The target is the Phage-Barnase-EndoU-ColicinE5/D-RelE like nuclease 2 domain-containing protein from Chloroflexota.

Target sequence, possibly a single domain: MVLNEGDGPRRFVDERGNEVRLSDERLRHILRRHPEMAFQAHRFAETLAEPDAIAPSRSRPAVRLYYRLYPDLRGRNRYVCIVVKQERGYSFILTAYLDRRIKEE

Starting nanobody, numbered sequentially along the chain: EVQVVESGGGLVQPGGSLRLSCAASGFSISFSRIFVGWYRQAPGNQHERVAIINRGGGAFYPDSVKGRFTISRDNAKNTGYLQMNSLKSEDTAVYYCATIDTYGIVGLEYYWGQGTQVTVSS

Predicted complex (target, then binder):
């Protein structure tokens, strides 16, 4: 699945069925900061709906980190991590990247 | 084509129970990979989600029904269920099953049934 700018914000659900949104601005930010995610955008839906772990952010109480392991990725960074800010009504993706481990904060 | 059909609605006295069923078919992926949700709408109100069950069987409820409603699924039968106990007049609504394909081509896709009426009245 290729994320497409023209359809408004992308909509996902997390494992609790809460809506999570990704704006075009945030997607451009992710690809600029974490270019490895250019070929992993199709995994946002799966990682949010079926995470291996959800970790809190120590510094931001409304932020959660959703992790899913993808063993077929090359190298050591085989977890997709999606950083989500929880809001009333819906949540939104702040950033996403590949990581080598689940960070328990 | 995806089809979702609810059943089990009816008239019941306060304190009574009903069990709703949600039969689903026509998905291109296994039903076990689909979330099932139950929503309700009373006249003049917006839809309210009253239960959701994820792929792993984790179930979540708002406070208004927690402890009284139980969602479940039988993946072998492509069916979701909502057990409603201790019903109150405030539970009167049309109940809709939604099946949620989180892997759809354009992202999140909801498939709705036509609804089943639940009336709680003495």
């Amino acid at each position: 699945m290729v994320l497409n700018e023209g359809d408004g914000p992308r909509r996902f659900v997390d494992e609790r069925g809460n809506e999570v949104r990704l704006s075009d601005e945030r997607l451009r930010h992710i690809l600029r900061r974490h270019p490895e995610m250019a070929f992993q955008a199709h995994r946002f839906a799966e990682t949010l709906a079926e995470p291996d772990a959800i970790a809190p952010s120590r510094s931001r109480p409304a932020v959660r980190l959703y992790y899913r392991l993808y063993p077929d990725l090359r190298g050591r960074n085989r977890y997709v991590c999606i950083v989500v800010k929880q809001e009333r009504g819906y949540s939104f993706i702040l950033t996403a990247y590949l990581d080598r481990r689940i960070k328990e904060e | 084509e995806v089809q979702v059909v609810e059943s089990g609605g009816g008239l019941v006295q306060p304190g009574g129970s009903l069990r709703l069923s949600c039969a689903a078919s026509g998905f291109s992926i296994s039903f076990s990979r689909i979330f099932v949700g139950w929503y309700r709408q009373a006249p003049g109100n917006q839809h309210e989600r009253v239960a959701i069950i994820n792929r792993g069987g984790g179930a979540f409820y708002p406070d208004s029904v927690k402890g009284r409603f139980t969602i479940s699924r039988d993946n072998a039968k492509n069916t979701g269920y909502l057990q409603m106990n201790s019903l109150k007049s405030e539970d009167t609504a049309v109940y809709y099953c939604a099946t949620i394909d989180t892997y759809g081509i354009v992202g999140l896709e909801y498939y709705w049934g036509q609804g089943t009426q639940v009336t709680v009245s003495s």

All structures and binding effects here are computed predictions, not experimental findings.

## Trial 1: N54R

Q: Is N54R, in the binder's CDR2, good or bad for binding?

A: Bad: predicted binding falls far below the starting design, which remains the baseline. Asn54 hydrogen-bonds to the backbone of target Glu15, whereas the arginine variant cannot be placed reliably. A short polar side chain probably fits where a long, charged one does not.

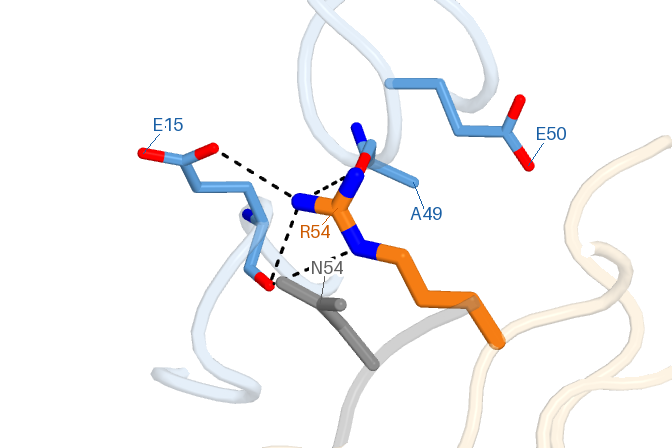
N54R with target Glu15, Ala49 and Glu50, showing the old side chain in gray, the new in orange and target residues in blue. The close-ups each come from a single predicted structure, whose polar contacts are dashed; some don't hold up in repeat predictions, and the text doesn't count them.

## Trial 2: F60Y

Q: Is the nanobody a worse binder after F60Y in CDR2?

A: No, it is predicted to bind about the same. Phe60 lies against target Glu15 and Arg16, while tyrosine keeps only Arg16. The added hydroxyl brings no evident benefit, and Phe60 stays.

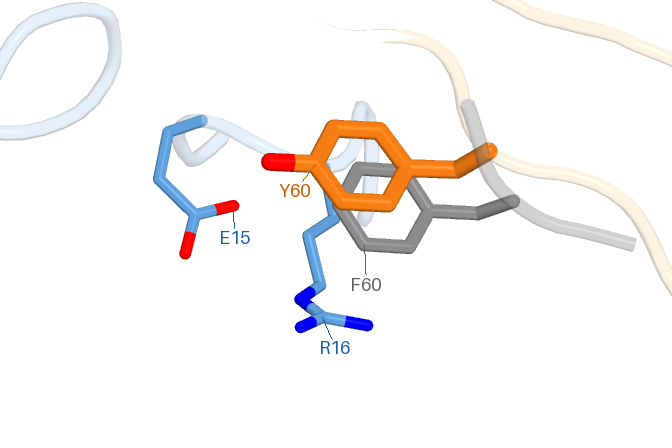
F60Y beside target Glu15 and Arg16.

## Trial 3: I52D

Q: Would I52D in CDR2 be a step backward?

A: Yes, predicted binding worsens sharply. Ile52 rests against target Gly17, and the aspartate variant finds no convincing binding position. Glycine offers no countercharge, so burying a carboxylate here is probably costly.

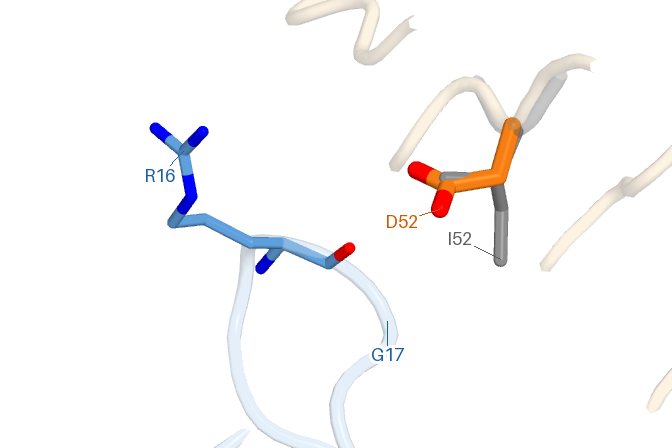
I52D overlaid on the earlier design's pose, with target Arg16 and Gly17.

## Trial 4: T102P

Q: How does T102P, in CDR3, compare with the baseline in affinity?

A: It is predicted to outperform the baseline and is carried forward. Thr102 touches target Val13; proline keeps that contact and also reaches Ala49 on a target helix. Its nonpolar ring suits both partners and may stiffen the loop.

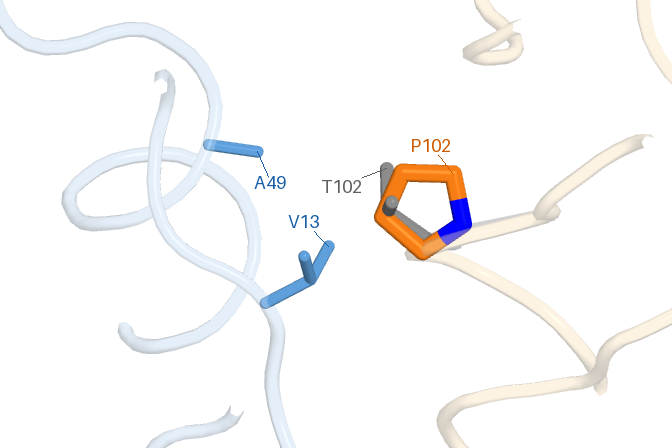
T102P with target Val13 and Ala49.

## Trial 5: F35V

Q: Should F35V, in CDR1, be considered a gain-of-binding mutation?

A: No, a large loss is predicted. Phe35 contacts target Val13, Glu15, Gly17 and Ala49, but with valine no dependable complex emerges. Valine, short and branched near the backbone, may be unable to fill this space.

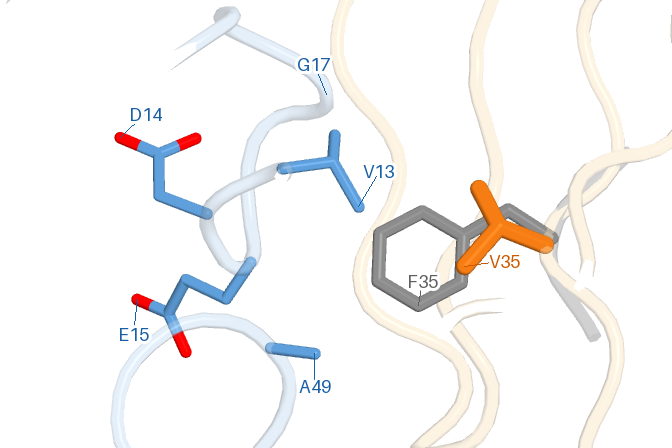
F35V overlaid on the earlier design's pose, with target Val13, Asp14, Glu15, Gly17 and Ala49.

## Trial 6: L108M

Q: Can L108M, in CDR3, be regarded as beneficial for engaging the target?

A: No, it is predicted to be inconsequential, and Leu108 stays. Both hydrophobic side chains lie along the target strand at Arg11, Phe12 and Val13. Met108 adds a backbone hydrogen bond with Arg11, and binder Ile100 now meets Val13, without apparent reward.

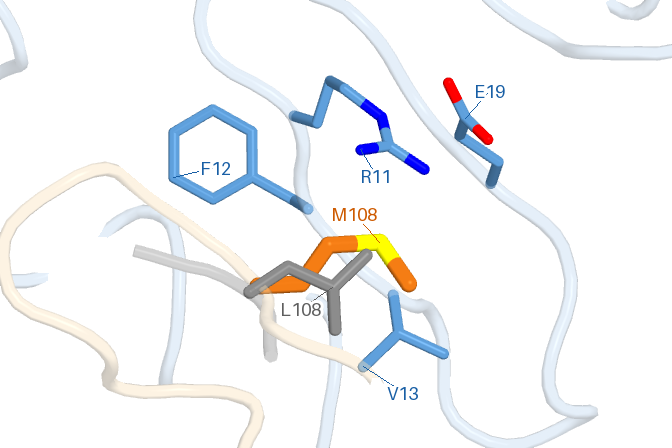
L108M with target Arg11, Phe12, Val13 and Glu19.

## Trial 7: R55T

Q: Good or bad for binding: R55T in CDR2?

A: Good, by prediction, and it joins T102P in the baseline. Arg55 leans on target Glu50 and forms a salt bridge with it; threonine makes a hydrogen bond instead. The shorter side chain may engage the glutamate while giving up less freedom of motion.

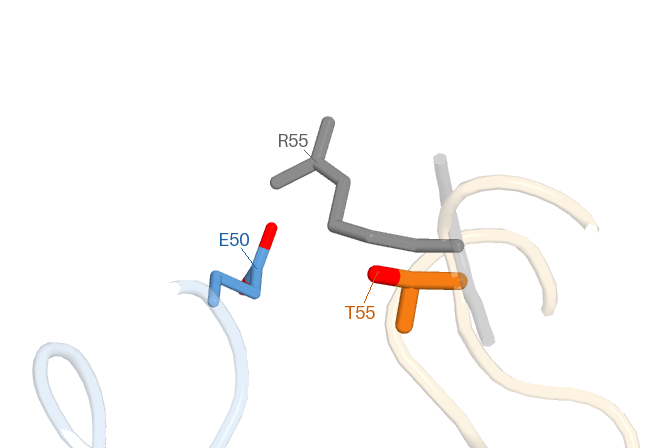
R55T beside target Glu50.

## Trial 8: F60N

Q: Does the nanobody bind worse than the baseline after F60N?

A: Yes, it is predicted to bind worse. Asn60 keeps the contact with target Arg16 but loses Glu15. Tyrosine does likewise without penalty, so the difference probably lies in the broad aromatic surface that asparagine lacks.

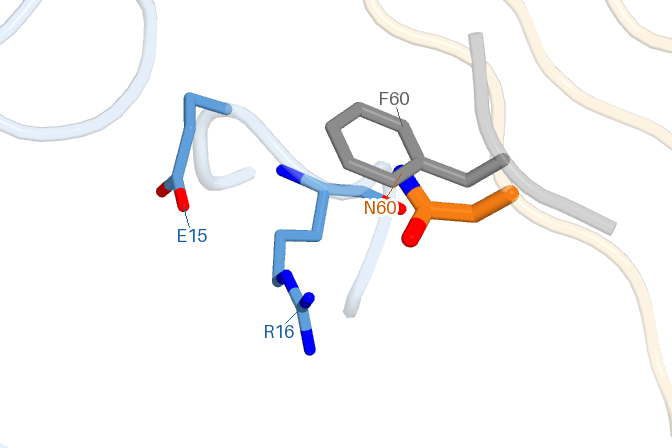
F60N beside target Glu15 and Arg16.

## Trial 9: Y103K

Q: Would Y103K in CDR3 set this binder back?

A: Yes, modelled binding worsens. Tyr103 covers Ala45 and Glu46 on the target helix and hydrogen-bonds to target Glu50. Lysine keeps the helix contacts but trades that bond for a salt bridge with Glu46. Binder Pro102 also loses target Val13, and binder Leu108 its backbone bond with target Arg11. Matching the charge apparently cannot replace tyrosine's ring and hydroxyl.

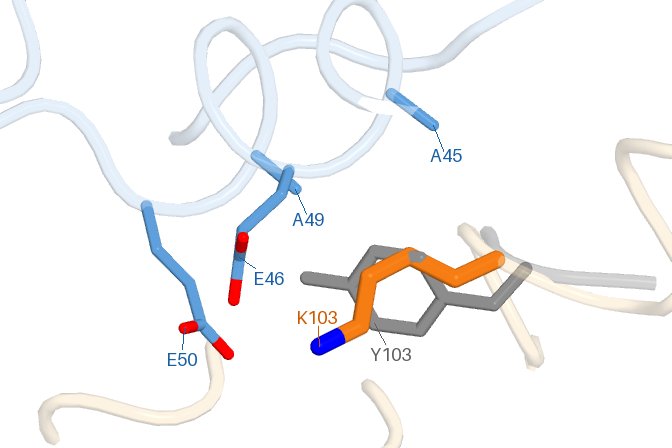
Y103K with target Ala45, Glu46, Ala49 and Glu50.

## Trial 10: L108P

Q: Where does the affinity of L108P stand against the baseline?

A: It is predicted to be far higher, and the baseline becomes R55T+T102P+L108P. Proline retains leucine's contacts with target Arg11, Phe12 and Val13, though the backbone hydrogen bond with Arg11 disappears. Binder framework residue Arg49 gains a hydrogen bond to target Asn18. Proline may hold CDR3 in a shape that suits the strand, outweighing the lost bond.

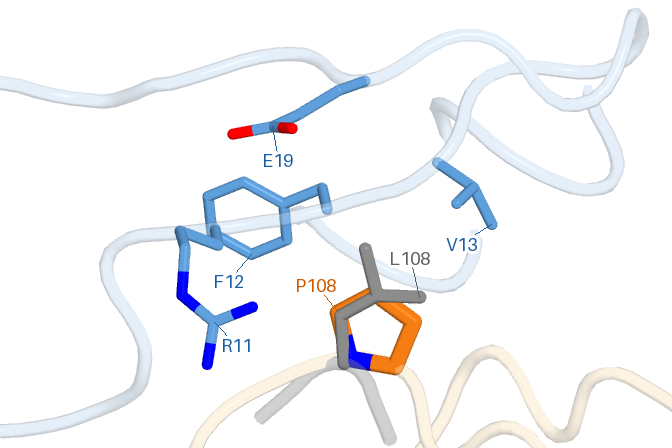
L108P with target Arg11, Phe12, Val13 and Glu19.

## Trial 11: G107N

Q: Does G107N, in CDR3, count as a gain-of-binding mutation?

A: No, it is predicted to lose binding. Gly107 only grazes target Pro9 and Arg11. Asparagine settles against Arg11 and hydrogen-bonds to its backbone, but binder Pro102 loses target Val13. The loop may depend on glycine's small size or unusual backbone freedom.

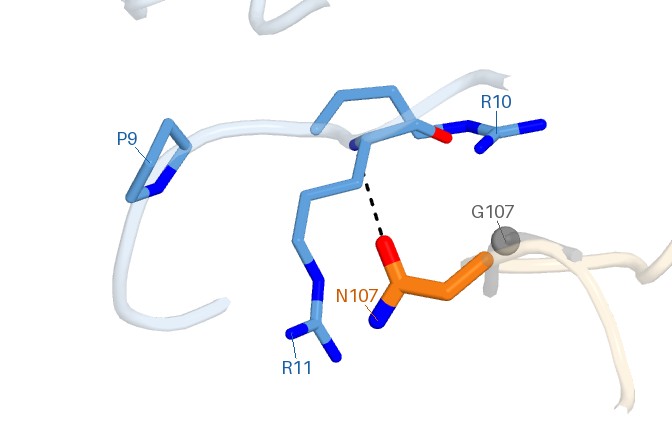
G107N with target Pro9, Arg10 and Arg11.

## Trial 12: P108A

Q: Is P108A beneficial for engagement of the target?

A: No, it is predicted to be detrimental. Alanine restores the backbone bond with target Arg11, and binder Val106 forms one too, but Ala108's packing shrinks to target Val13 alone. Binder Thr55, Pro102 and Tyr103 also lose packing against target Glu50, Val13 and Ala45, respectively. Proline's shape and rigidity seem more valuable than these hydrogen bonds.

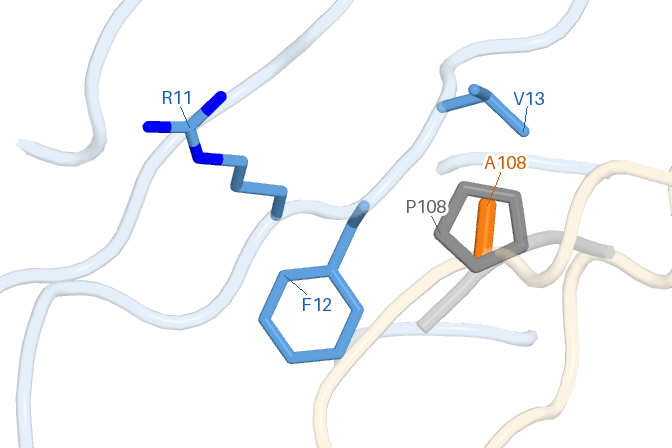
P108A with target Arg11, Phe12 and Val13.

## Trial 13: F35Y

Q: Is F35Y good or bad for binding?

A: Bad, according to the prediction. In this baseline Phe35 touches target Asp14, Glu15, Gly17 and Ala49. Tyrosine keeps these, adds Val13 and hydrogen-bonds to the backbones of Asp14 and Ala49. Binder Tyr103 gains Ala49, while binder Pro102 loses Val13. The richer contacts do not explain the decline, although burying the hydroxyl may carry a cost.

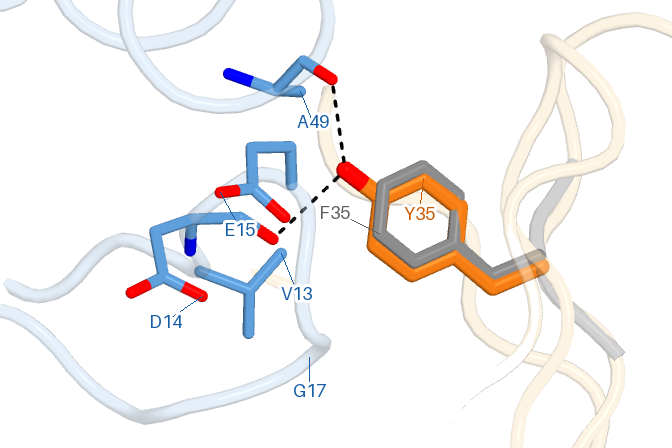
F35Y with target Val13, Asp14, Glu15, Gly17 and Ala49.

## Trial 14: F35L

Q: Does F35L leave the nanobody a worse binder than the baseline?

A: No, computed binding is about the same, and Phe35 stays. Leucine retains only target Glu15, while binder Ile52 gains contact with target Arg16. Taken with valine and tyrosine, this suggests that the site needs a sufficiently long nonpolar side chain, which need not be aromatic.

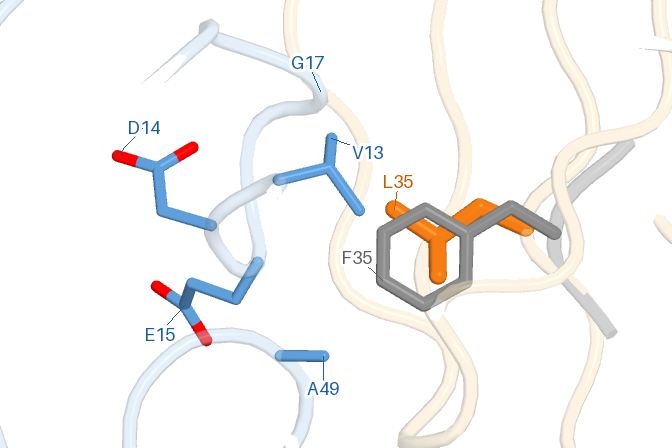
F35L with target Val13, Asp14, Glu15, Gly17 and Ala49.

## Trial 15: I52P

Q: Would I52P be a step backward?

A: Yes, a large one in predicted binding. Ile52 now only brushes target Arg16 and Gly17, and proline makes no lasting contact. Binder Arg49 loses its hydrogen bonds to target Gly17 and Asn18, and binder Phe35 loses target Asp14. New contacts from binder Ile100 and Tyr103 to target Val13 and Ala49, respectively, do not compensate. Proline may distort the backbone that positions neighboring residues.

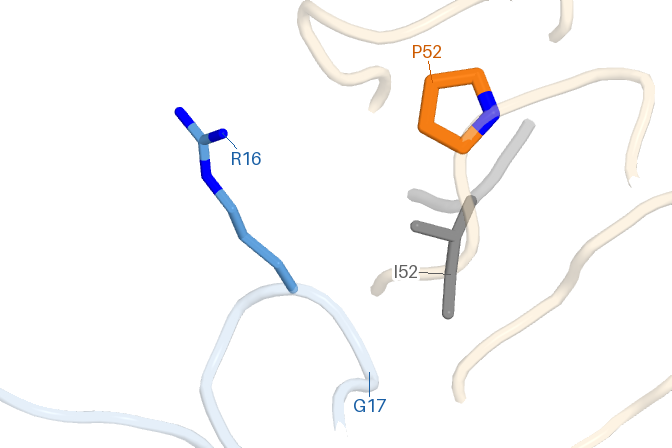
I52P with target Arg16 and Gly17.

## Trial 16: Y110G

Q: How does Y110G, in CDR3, compare with the baseline in affinity?

A: It is predicted to fall far short. Tyr110 just skims target Val13, glycine has no stable target contact, and binder Pro102 loses Val13. These small changes hardly explain the size of the drop; the ring may brace CDR3 from within.

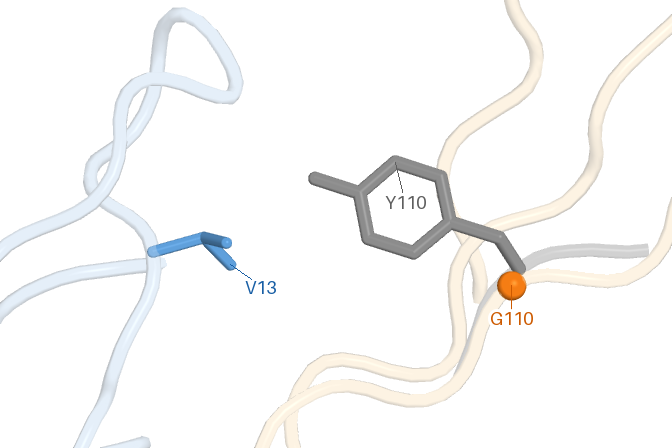
Y110G with target Val13.

## Trial 17: I105L

Q: Should I105L, in CDR3, be considered a gain-of-binding mutation?

A: No, the predicted effect is neutral, and Ile105 stays. Isoleucine lightly touches target Pro9, and leucine is similarly marginal at target Gly8 and Pro9. Binder Phe35 loses target Asp14 without evident cost. This peripheral site seems to accept either isomer.

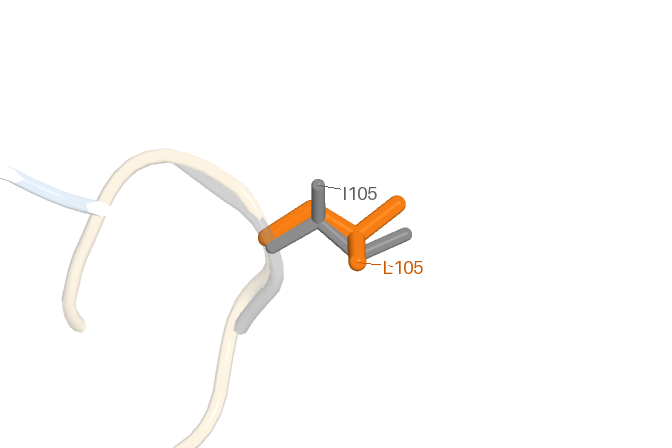
I105L, with no target residue near enough to be drawn.

## The resulting design

The best design is R55T+T102P+L108P, predicted to bind far better than the start through a confidently modelled interface.

Final sequence: EVQVVESGGGLVQPGGSLRLSCAASGFSISFSRIFVGWYRQAPGNQHERVAIINTGGGAFYPDSVKGRFTISRDNAKNTGYLQMNSLKSEDTAVYYCATIDPYGIVGPEYYWGQGTQVTVSS

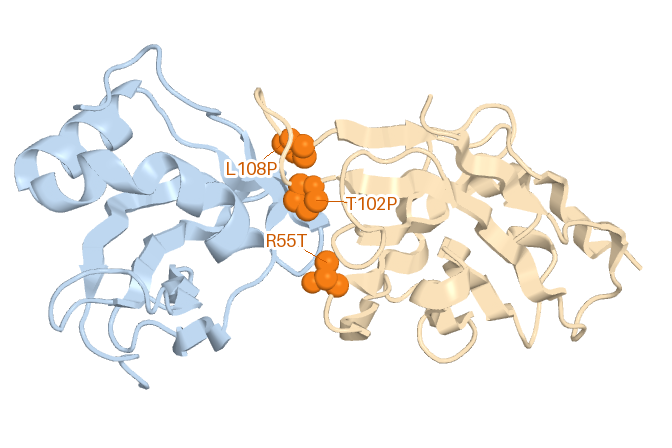
The whole final complex, with the target pale blue, the binder pale orange and side chains that differ from the start as orange spheres.

## What this target wants

Along the target's Arg11–Val13 strand and at its Ala49, the predictions favor rigid, nonpolar contact from binder Pro108 and Pro102. Around target Asp14–Gly17, they favor phenylalanine or leucine at binder position 35, isoleucine at 52, asparagine at 54 and an aromatic ring at 60. At target Glu46 and Glu50, they prefer the binder's neutral Tyr103 and Thr55 to the positive residues tried there.

Binder Arg33 forms salt bridges with both those glutamates, and binder Arg49 hydrogen-bonds to target Arg16, Gly17 and Asn18, though neither is tested by mutation.

The predictions favor keeping binder Gly107 and Tyr110 despite their faint contacts. They disfavor valine or tyrosine at 35, aspartate or proline at 52, arginine at 54, asparagine at 60 and alanine at 108. An added hydrogen bond or salt bridge does not by itself improve predicted binding here; side-chain fit and loop shape appear to matter more.